Antibody edits against an L7Ae-like ribosomal protein

The site on this target, a 50S ribosomal protein L7Ae-like protein from a Bacillota bacterium, posed a mixed chemical problem. Leucines and glutamates shared a helix, beside loops and strands bearing further charges, so an antibody Fv had to cover nonpolar surface while accommodating polar neighbors. All structures and binding effects described here were computed, and none was measured in a laboratory.

Target sequence: MSAALTRLKSSPDKVVGLKQTMKAVRRGQAEIVFMARDAEPHVLRDLQKLCEELAVPIEWVASMDELGTAAGIQVGSASAALLRSE

Starting Fv: VH: QVQLVQSGAEVKKPGASVKVSCKASGYTFTDNLISWVRQAPGQGIEWMGWISPKYGVTNYAQKVQGRVTMTTDRSTSTAYMDLRSLRSDDTAVYYCARLELIYSSPNHVITSPDVWGQGTTVTVSS VL: DVVMTQSPLSLPVTLGQPASISCRSSQSVVNSNGDIYLNWFQQRPGQSPRRLIYKASNRDSGVPDRFSGSGSGTDFTLKISRVEAEDVGFYYCMQQLGPTATFGGGTKVEIK

This is the structural model for those sequences.
Amino acid sequence: MSAALTRLKSSPDKVVGLKQTMKAVRRGQAEIVFMARDAEPHVLRDLQKLCEELAVPIEWVASMDELGTAAGIQVGSASAALLRSE
Amino acid sequence: QVQLVQSGAEVKKPGASVKVSCKASGYTFTDNLISWVRQAPGQGIEWMGWISPKYGVTNYAQKVQGRVTMTTDRSTSTAYMDLRSLRSDDTAVYYCARLELIYSSPNHVITSPDVWGQGTTVTVSS
Amino acid sequence: DVVMTQSPLSLPVTLGQPASISCRSSQSVVNSNGDIYLNWFQQRPGQSPRRLIYKASNRDSGVPDRFSGSGSGTDFTLKISRVEAEDVGFYYCMQQLGPTATFGGGTKVEIK
Repeated sequence: MSAALTRLKSSPDKVVGLKQTMKAVRRGQAEIVFMARDAEPHVLRDLQKLCEELAVPIEWVASMDELGTAAGIQVGSASAALLRSE
Repeated sequence: QVQLVQSGAEVKKPGASVKVSCKASGYTFTDNLISWVRQAPGQGIEWMGWISPKYGVTNYAQKVQGRVTMTTDRSTSTAYMDLRSLRSDDTAVYYCARLELIYSSPNHVITSPDVWGQGTTVTVSS
Repeated sequence: DVVMTQSPLSLPVTLGQPASISCRSSQSVVNSNGDIYLNWFQQRPGQSPRRLIYKASNRDSGVPDRFSGSGSGTDFTLKISRVEAEDVGFYYCMQQLGPTATFGGGTKVEIK
């Protein structure tokens, strides 16, 4: 498990799910974004483009199940973000 | 052909503000972040922050957080850096730079300053 | 913040001889997918910085092949195989992993 993913598991300052992740990135609130490799490419493509244009680092996670578990939810998730402390 | 042209030198007193402009040409202004750095006399380069012209999102270096405001005017393709409450240790050459998007591997992009303005000397003296 | 430490601070070199500049980061500037967020810049006297190397080892367009970059993780090197008179100036490494950037303190290259 990467250091970034370990932070996601333990941090209260996070969002989970595509809509919340997109919102955080668009508002400049995301420190790092996590994306699941097995999620549908079309969905991740828009989020990925936004992260690239705003220089937000992306941490890829093997599966939606792994990301959901790390984020502390009972279901898989395509994306999550750690929020900037400010 | 890509070019960043900055405003002229400024002399200021402590406590004043300065606003440096950076006019972009030769590319689509909203495609790239604009970064600002400064270089004090005889010193190295210090990063100050960046702004997205497309989204208006900013990110400031901790050392200048609270004293700096970065803005853009998309109609003139110009970025601005406004530094307030000036101190003598703010004396520096200020540079803007375009952050190129470098596509590294599938699903990965990095940013890197590829084009720099000519610099704007700001002198803060009592 | 990631601290970037360059050595040496001053590098006098005989014309035509090699030069080597070290840059060390306080933490890895390589993400989990192997992307390297390390740049090298040259600043000639009285001029703006110029990018030489991106991604640790990729020469920018128009940069002579006597310049090369190497390294990974936290340890990086810029080499000039044969120093020419126009190579005089300051050299800076820079990392930008994520939304922030930090520069090394610089290395002055001069002809002795």

Numbering runs sequentially along each chain. Antibody residues are marked heavy or light, and all others belong to the target. Each candidate was built on and compared with the template, the best design up to that point.

The first candidate combined heavy V57D in CDR-H2 with heavy H108F in CDR-H3, and it underperformed badly in silico. The valine had rested against target L54, while the histidine had grazed W60. No reliable binding pose emerged. A carboxylate beside leucine may have been costly, but neither edit was tested alone.

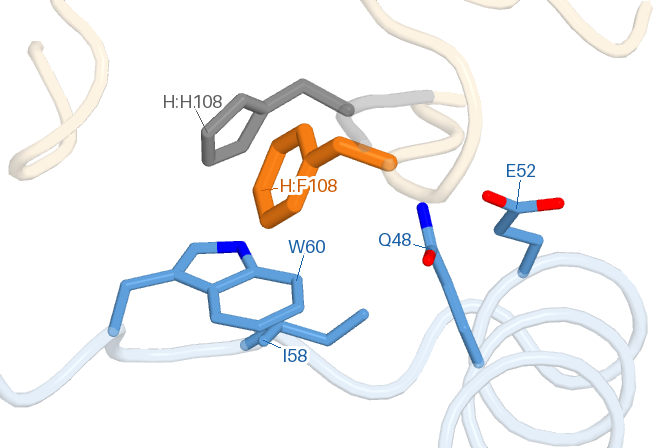
Heavy H108F, overlaid on the template's pose near Q48, E52, I58 and W60, with the old side chain gray, the new one orange and target residues blue. Here and below, any dashes link polar atoms that lie close in one sampled model; some don't hold up in repeat predictions, and the text doesn't count them.

Heavy L33A in CDR-H1, paired with light G98F in CDR-L3, was strongly disfavored by the calculation. The leucine had leaned on target L54, and the glycine had brushed A55 and P57. The model could not place this variant with confidence. Lost nonpolar contact or crowding by the new ring could each have been responsible.

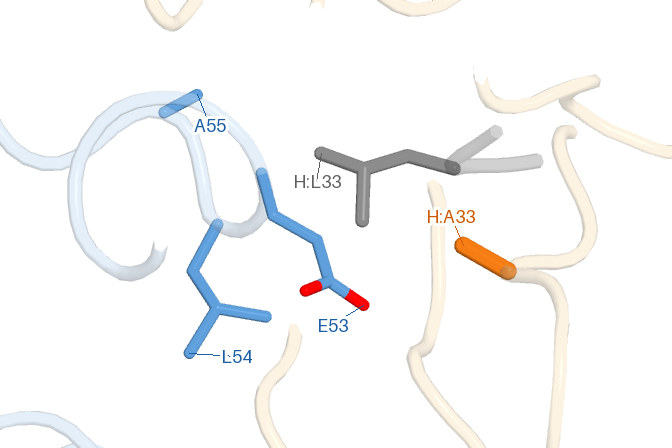
Heavy L33A beside target E53, L54 and A55.

With heavy L101V in CDR-H3, predicted binding was sharply reduced. The leucine had only skimmed target E52, yet the shorter, beta-branched valine left the pose uncertain. So faint a contact did not explain the loss.

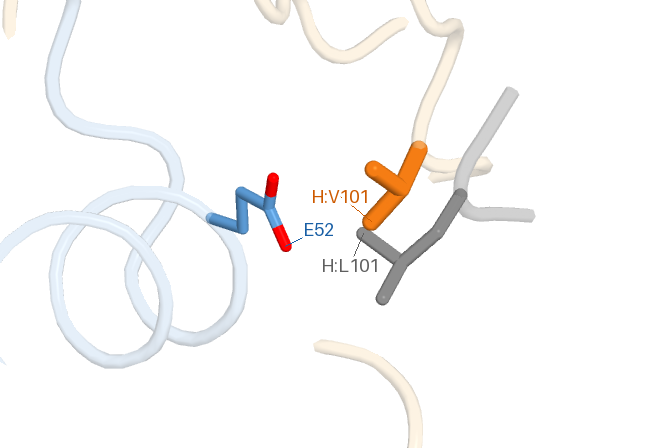
Heavy L101V near target E52.

Heavy T58I in CDR-H2 and light S32T in CDR-L1 together underperformed by a wide margin in silico. The original threonine had just reached target R84, and the serine had hydrogen-bonded to E59. No dependable pose resulted, although light T32 retained a hydroxyl, and the blame could not be divided.

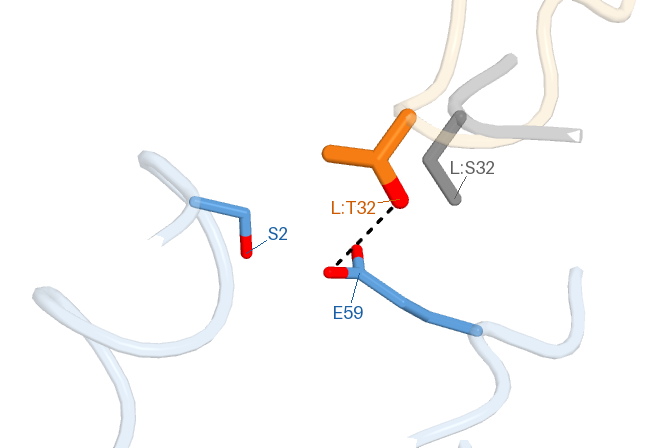
Light S32T with target S2 and E59.

The calculation heavily disfavored heavy Y55V. This CDR-H2 tyrosine had lain across target L50, E53 and L54 and hydrogen-bonded to E53. Valine offered neither the broad ring nor the hydroxyl, which probably explained why the complex could no longer be modelled confidently.

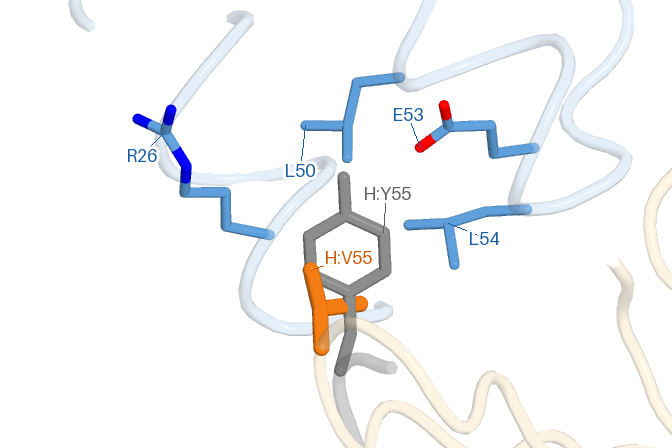
Heavy Y55V among target R26, L50, E53 and L54.

Heavy N107Y in CDR-H3 reduced predicted binding. The asparagine had nestled against target Q48 and W60, with a backbone hydrogen bond to Q48. Tyrosine gave no trustworthy pose, perhaps because its bulk disturbed that close approach.

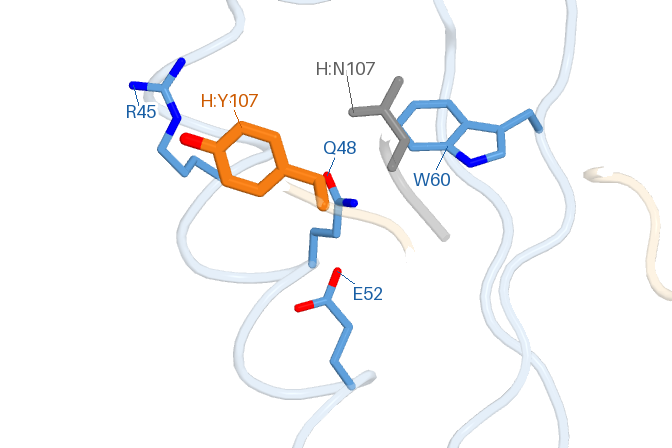
Heavy N107Y, overlaid on the template's pose near target R45, Q48, E52 and W60.

Heavy Y55F greatly underperformed in silico. Phenylalanine kept the ring that had covered target L50, E53 and L54 but could not hydrogen-bond to E53, and the pose became uncertain. Because only the hydroxyl had been removed, that bond appeared to matter a great deal.

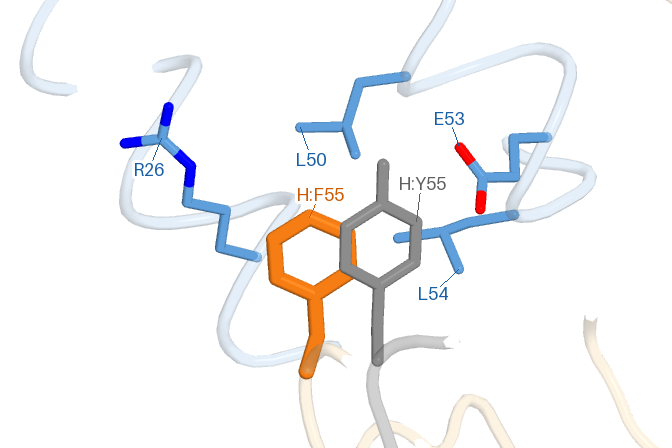
Heavy Y55F with target R26, L50, E53 and L54.

Predicted binding was much reduced by light S32I. The edit replaced the hydroxyl bonded to target E59 with a branched hydrocarbon, and no convincing pose was found. A bulky nonpolar group was probably a poor neighbor for the carboxylate.

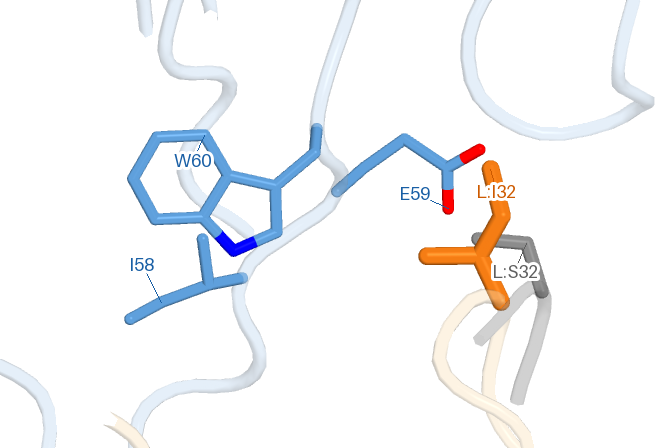
Light S32I, overlaid on the template's pose near target I58, E59 and W60.

Heavy T111Q in CDR-H3 outperformed the template in silico. Threonine had scarcely met target A55, whereas glutamine settled against it and hydrogen-bonded to the backbone of E52. The longer side chain apparently brought its amide within reach of the helix. Although light S32 lost its hydrogen bond to E59, this candidate became the template.

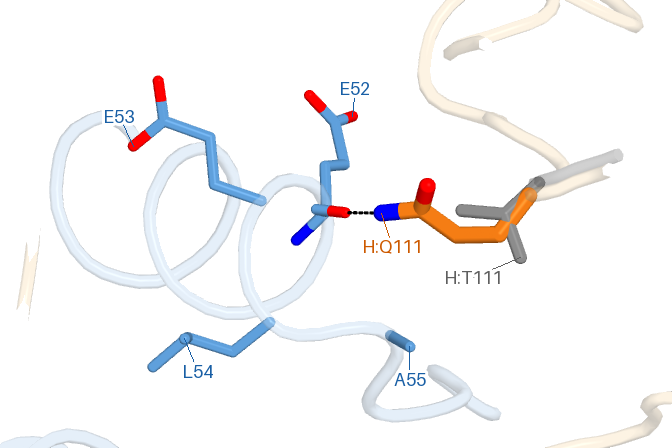
Heavy T111Q beside target E52, E53, L54 and A55.

The pairing of heavy L33S and heavy L101F was strongly disfavored by the calculation. The leucines had respectively pressed on target L54 and grazed E52, and their replacement left no reliable pose. Both candidates that shrank heavy L33 had fared poorly, suggesting that L54 needed its cover, but each carried a second edit.

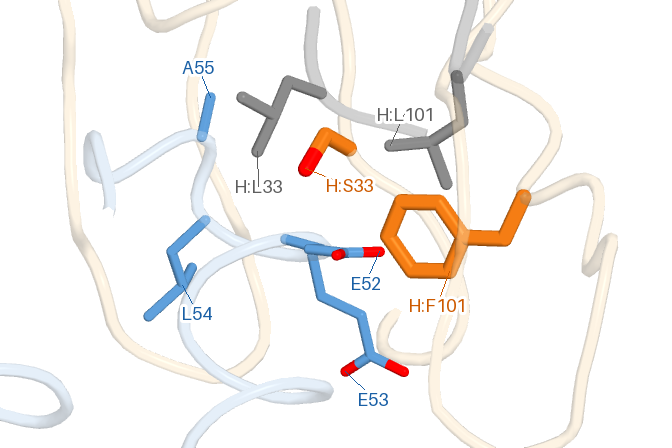
Heavy L33S and heavy L101F near target E52, E53, L54 and A55.

Heavy T58S left predicted binding essentially unchanged. Threonine's faint touch on target R84 disappeared, as did the hydrogen bond from heavy N107 to Q48. Neither seemed essential, and the template was kept.

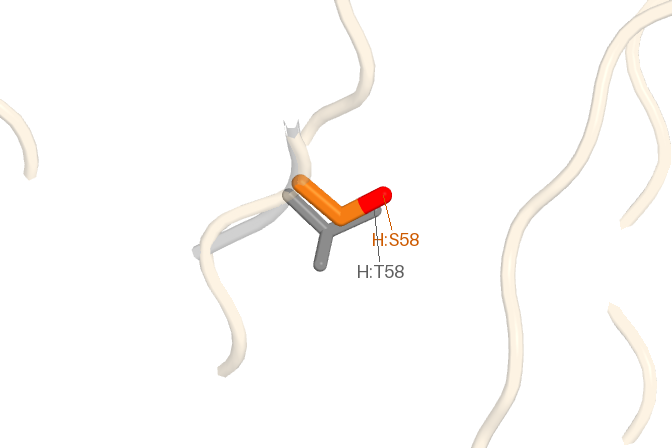
Heavy T58S, with no target residue close enough to be drawn.

Heavy T58I combined with light S32R underperformed in silico. The arginine formed a salt bridge with target E59, which serine only brushed in this template, while isoleucine gave up threonine's marginal contact with R84. The new charge pair was therefore not enough. Heavy T58I had now appeared in two disfavored pairs, but was never isolated.

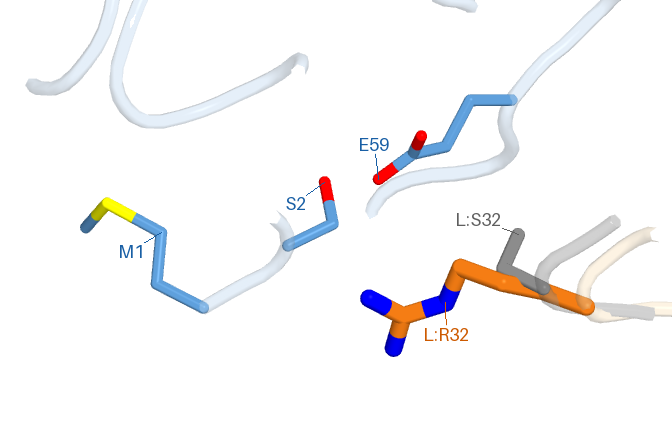
Light S32R with target M1, S2 and E59.

Heavy Y55R reduced predicted binding severely. Arginine could in principle have paired with target E53, but the model found no secure pose. It presumably could not reproduce tyrosine's flat cover over L50 and L54 together with a well-placed hydroxyl, and nearby R26 may have repelled it.

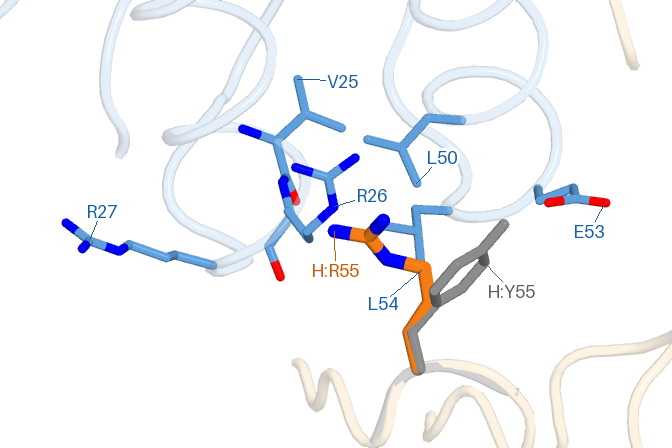
Heavy Y55R, overlaid on the template's pose near target V25, R26, R27, L50, E53 and L54.

Light P99L in CDR-L3 was favored by the calculation. Proline had made only glancing contact with target E31, A55 and P57, whereas leucine packed against V56 and R84. Its reach probably let it cover the valine and the hydrocarbon stretch of the arginine. The hydrogen bond between heavy N107 and Q48 was lost, but the edit joined heavy T111Q in the template.

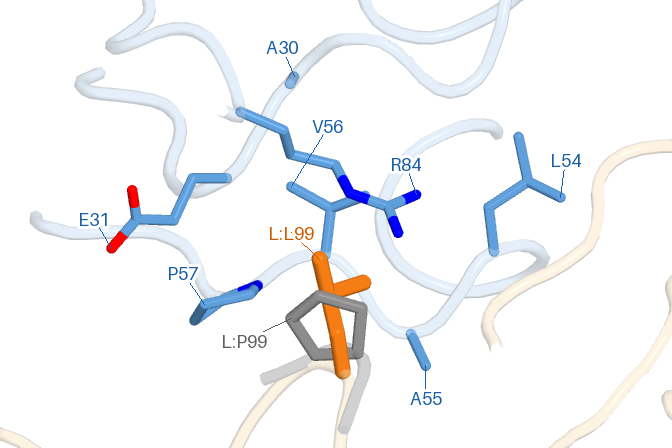
Light P99L among target A30, E31, L54, A55, V56, P57 and R84.

Light L99V performed about as well as the template in silico. Valine held the contact with target V56 and let go of R84, suggesting that V56 was the more important partner. Leucine stayed.

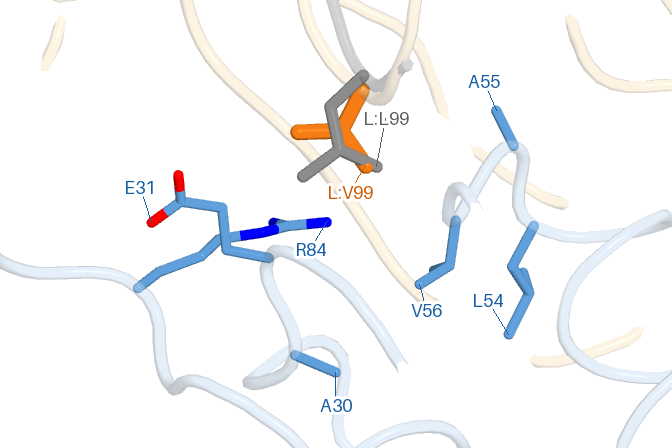
Light L99V near target A30, E31, L54, A55, V56 and R84.

Heavy L101R and heavy Y103R, both in CDR-H3, together improved predicted binding. Heavy R101 lay against target E53, where leucine had merely skimmed E52. Heavy R103 formed a salt bridge with E52, where tyrosine had made no lasting target contact. Heavy N107 also gained a backbone hydrogen bond to W60. Positive charge plausibly suited these glutamates, although neither edit could be credited alone. Both were kept.

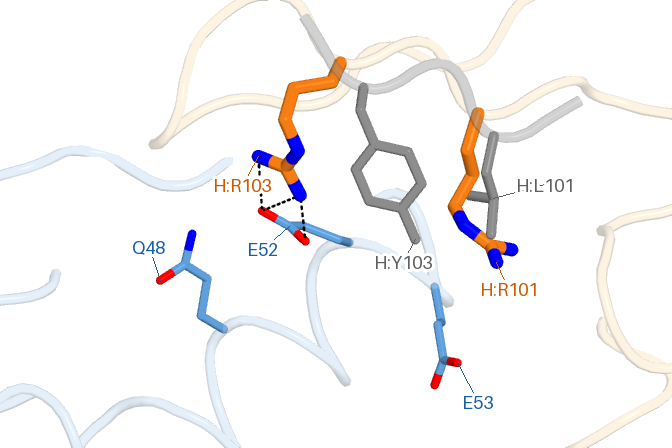
Heavy L101R and heavy Y103R with target Q48, E52 and E53.

That candidate was the best overall, carrying heavy L101R, heavy Y103R, heavy T111Q and light P99L. It far outperformed the starting Fv in silico, and its interface was modelled with confidence.

Final Fv: VH: QVQLVQSGAEVKKPGASVKVSCKASGYTFTDNLISWVRQAPGQGIEWMGWISPKYGVTNYAQKVQGRVTMTTDRSTSTAYMDLRSLRSDDTAVYYCARLERIRSSPNHVIQSPDVWGQGTTVTVSS VL: DVVMTQSPLSLPVTLGQPASISCRSSQSVVNSNGDIYLNWFQQRPGQSPRRLIYKASNRDSGVPDRFSGSGSGTDFTLKISRVEAEDVGFYYCMQQLGLTATFGGGTKVEIK

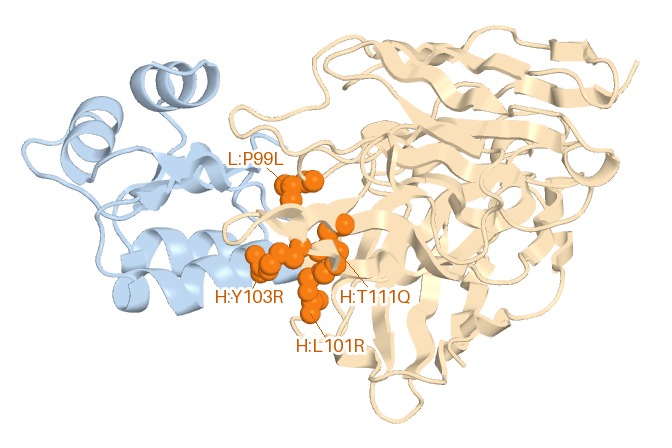
The final complex, with the target pale blue, the Fv pale orange and side chains that differ from the start as orange spheres.

The predictions favored a binder that gave the target's E52 to L54 stretch both nonpolar cover and polar partners. Heavy W50, Y55 and V57 covered L54, with tyrosine preferred at heavy position 55 over every replacement tried, probably for its ring and hydroxyl together. Heavy K54 and R103 paired with E53 and E52, heavy R101 and V109 lay alongside those glutamates, and a long amide at heavy position 111 reached the backbone of E52. Around this center, the model favored leucine or valine at light position 99 against V56 and compact asparagine at heavy position 107 beside W60. Light S32 again hydrogen-bonded to E59 in the final model, as heavy N59 did to R84.

The calculations argued against replacing heavy Y55 or introducing heavy V101, heavy Y107 or light I32. Shrinking heavy L33, charging heavy V57 and placing isoleucine at heavy position 58 also looked risky, though that evidence came only from paired edits.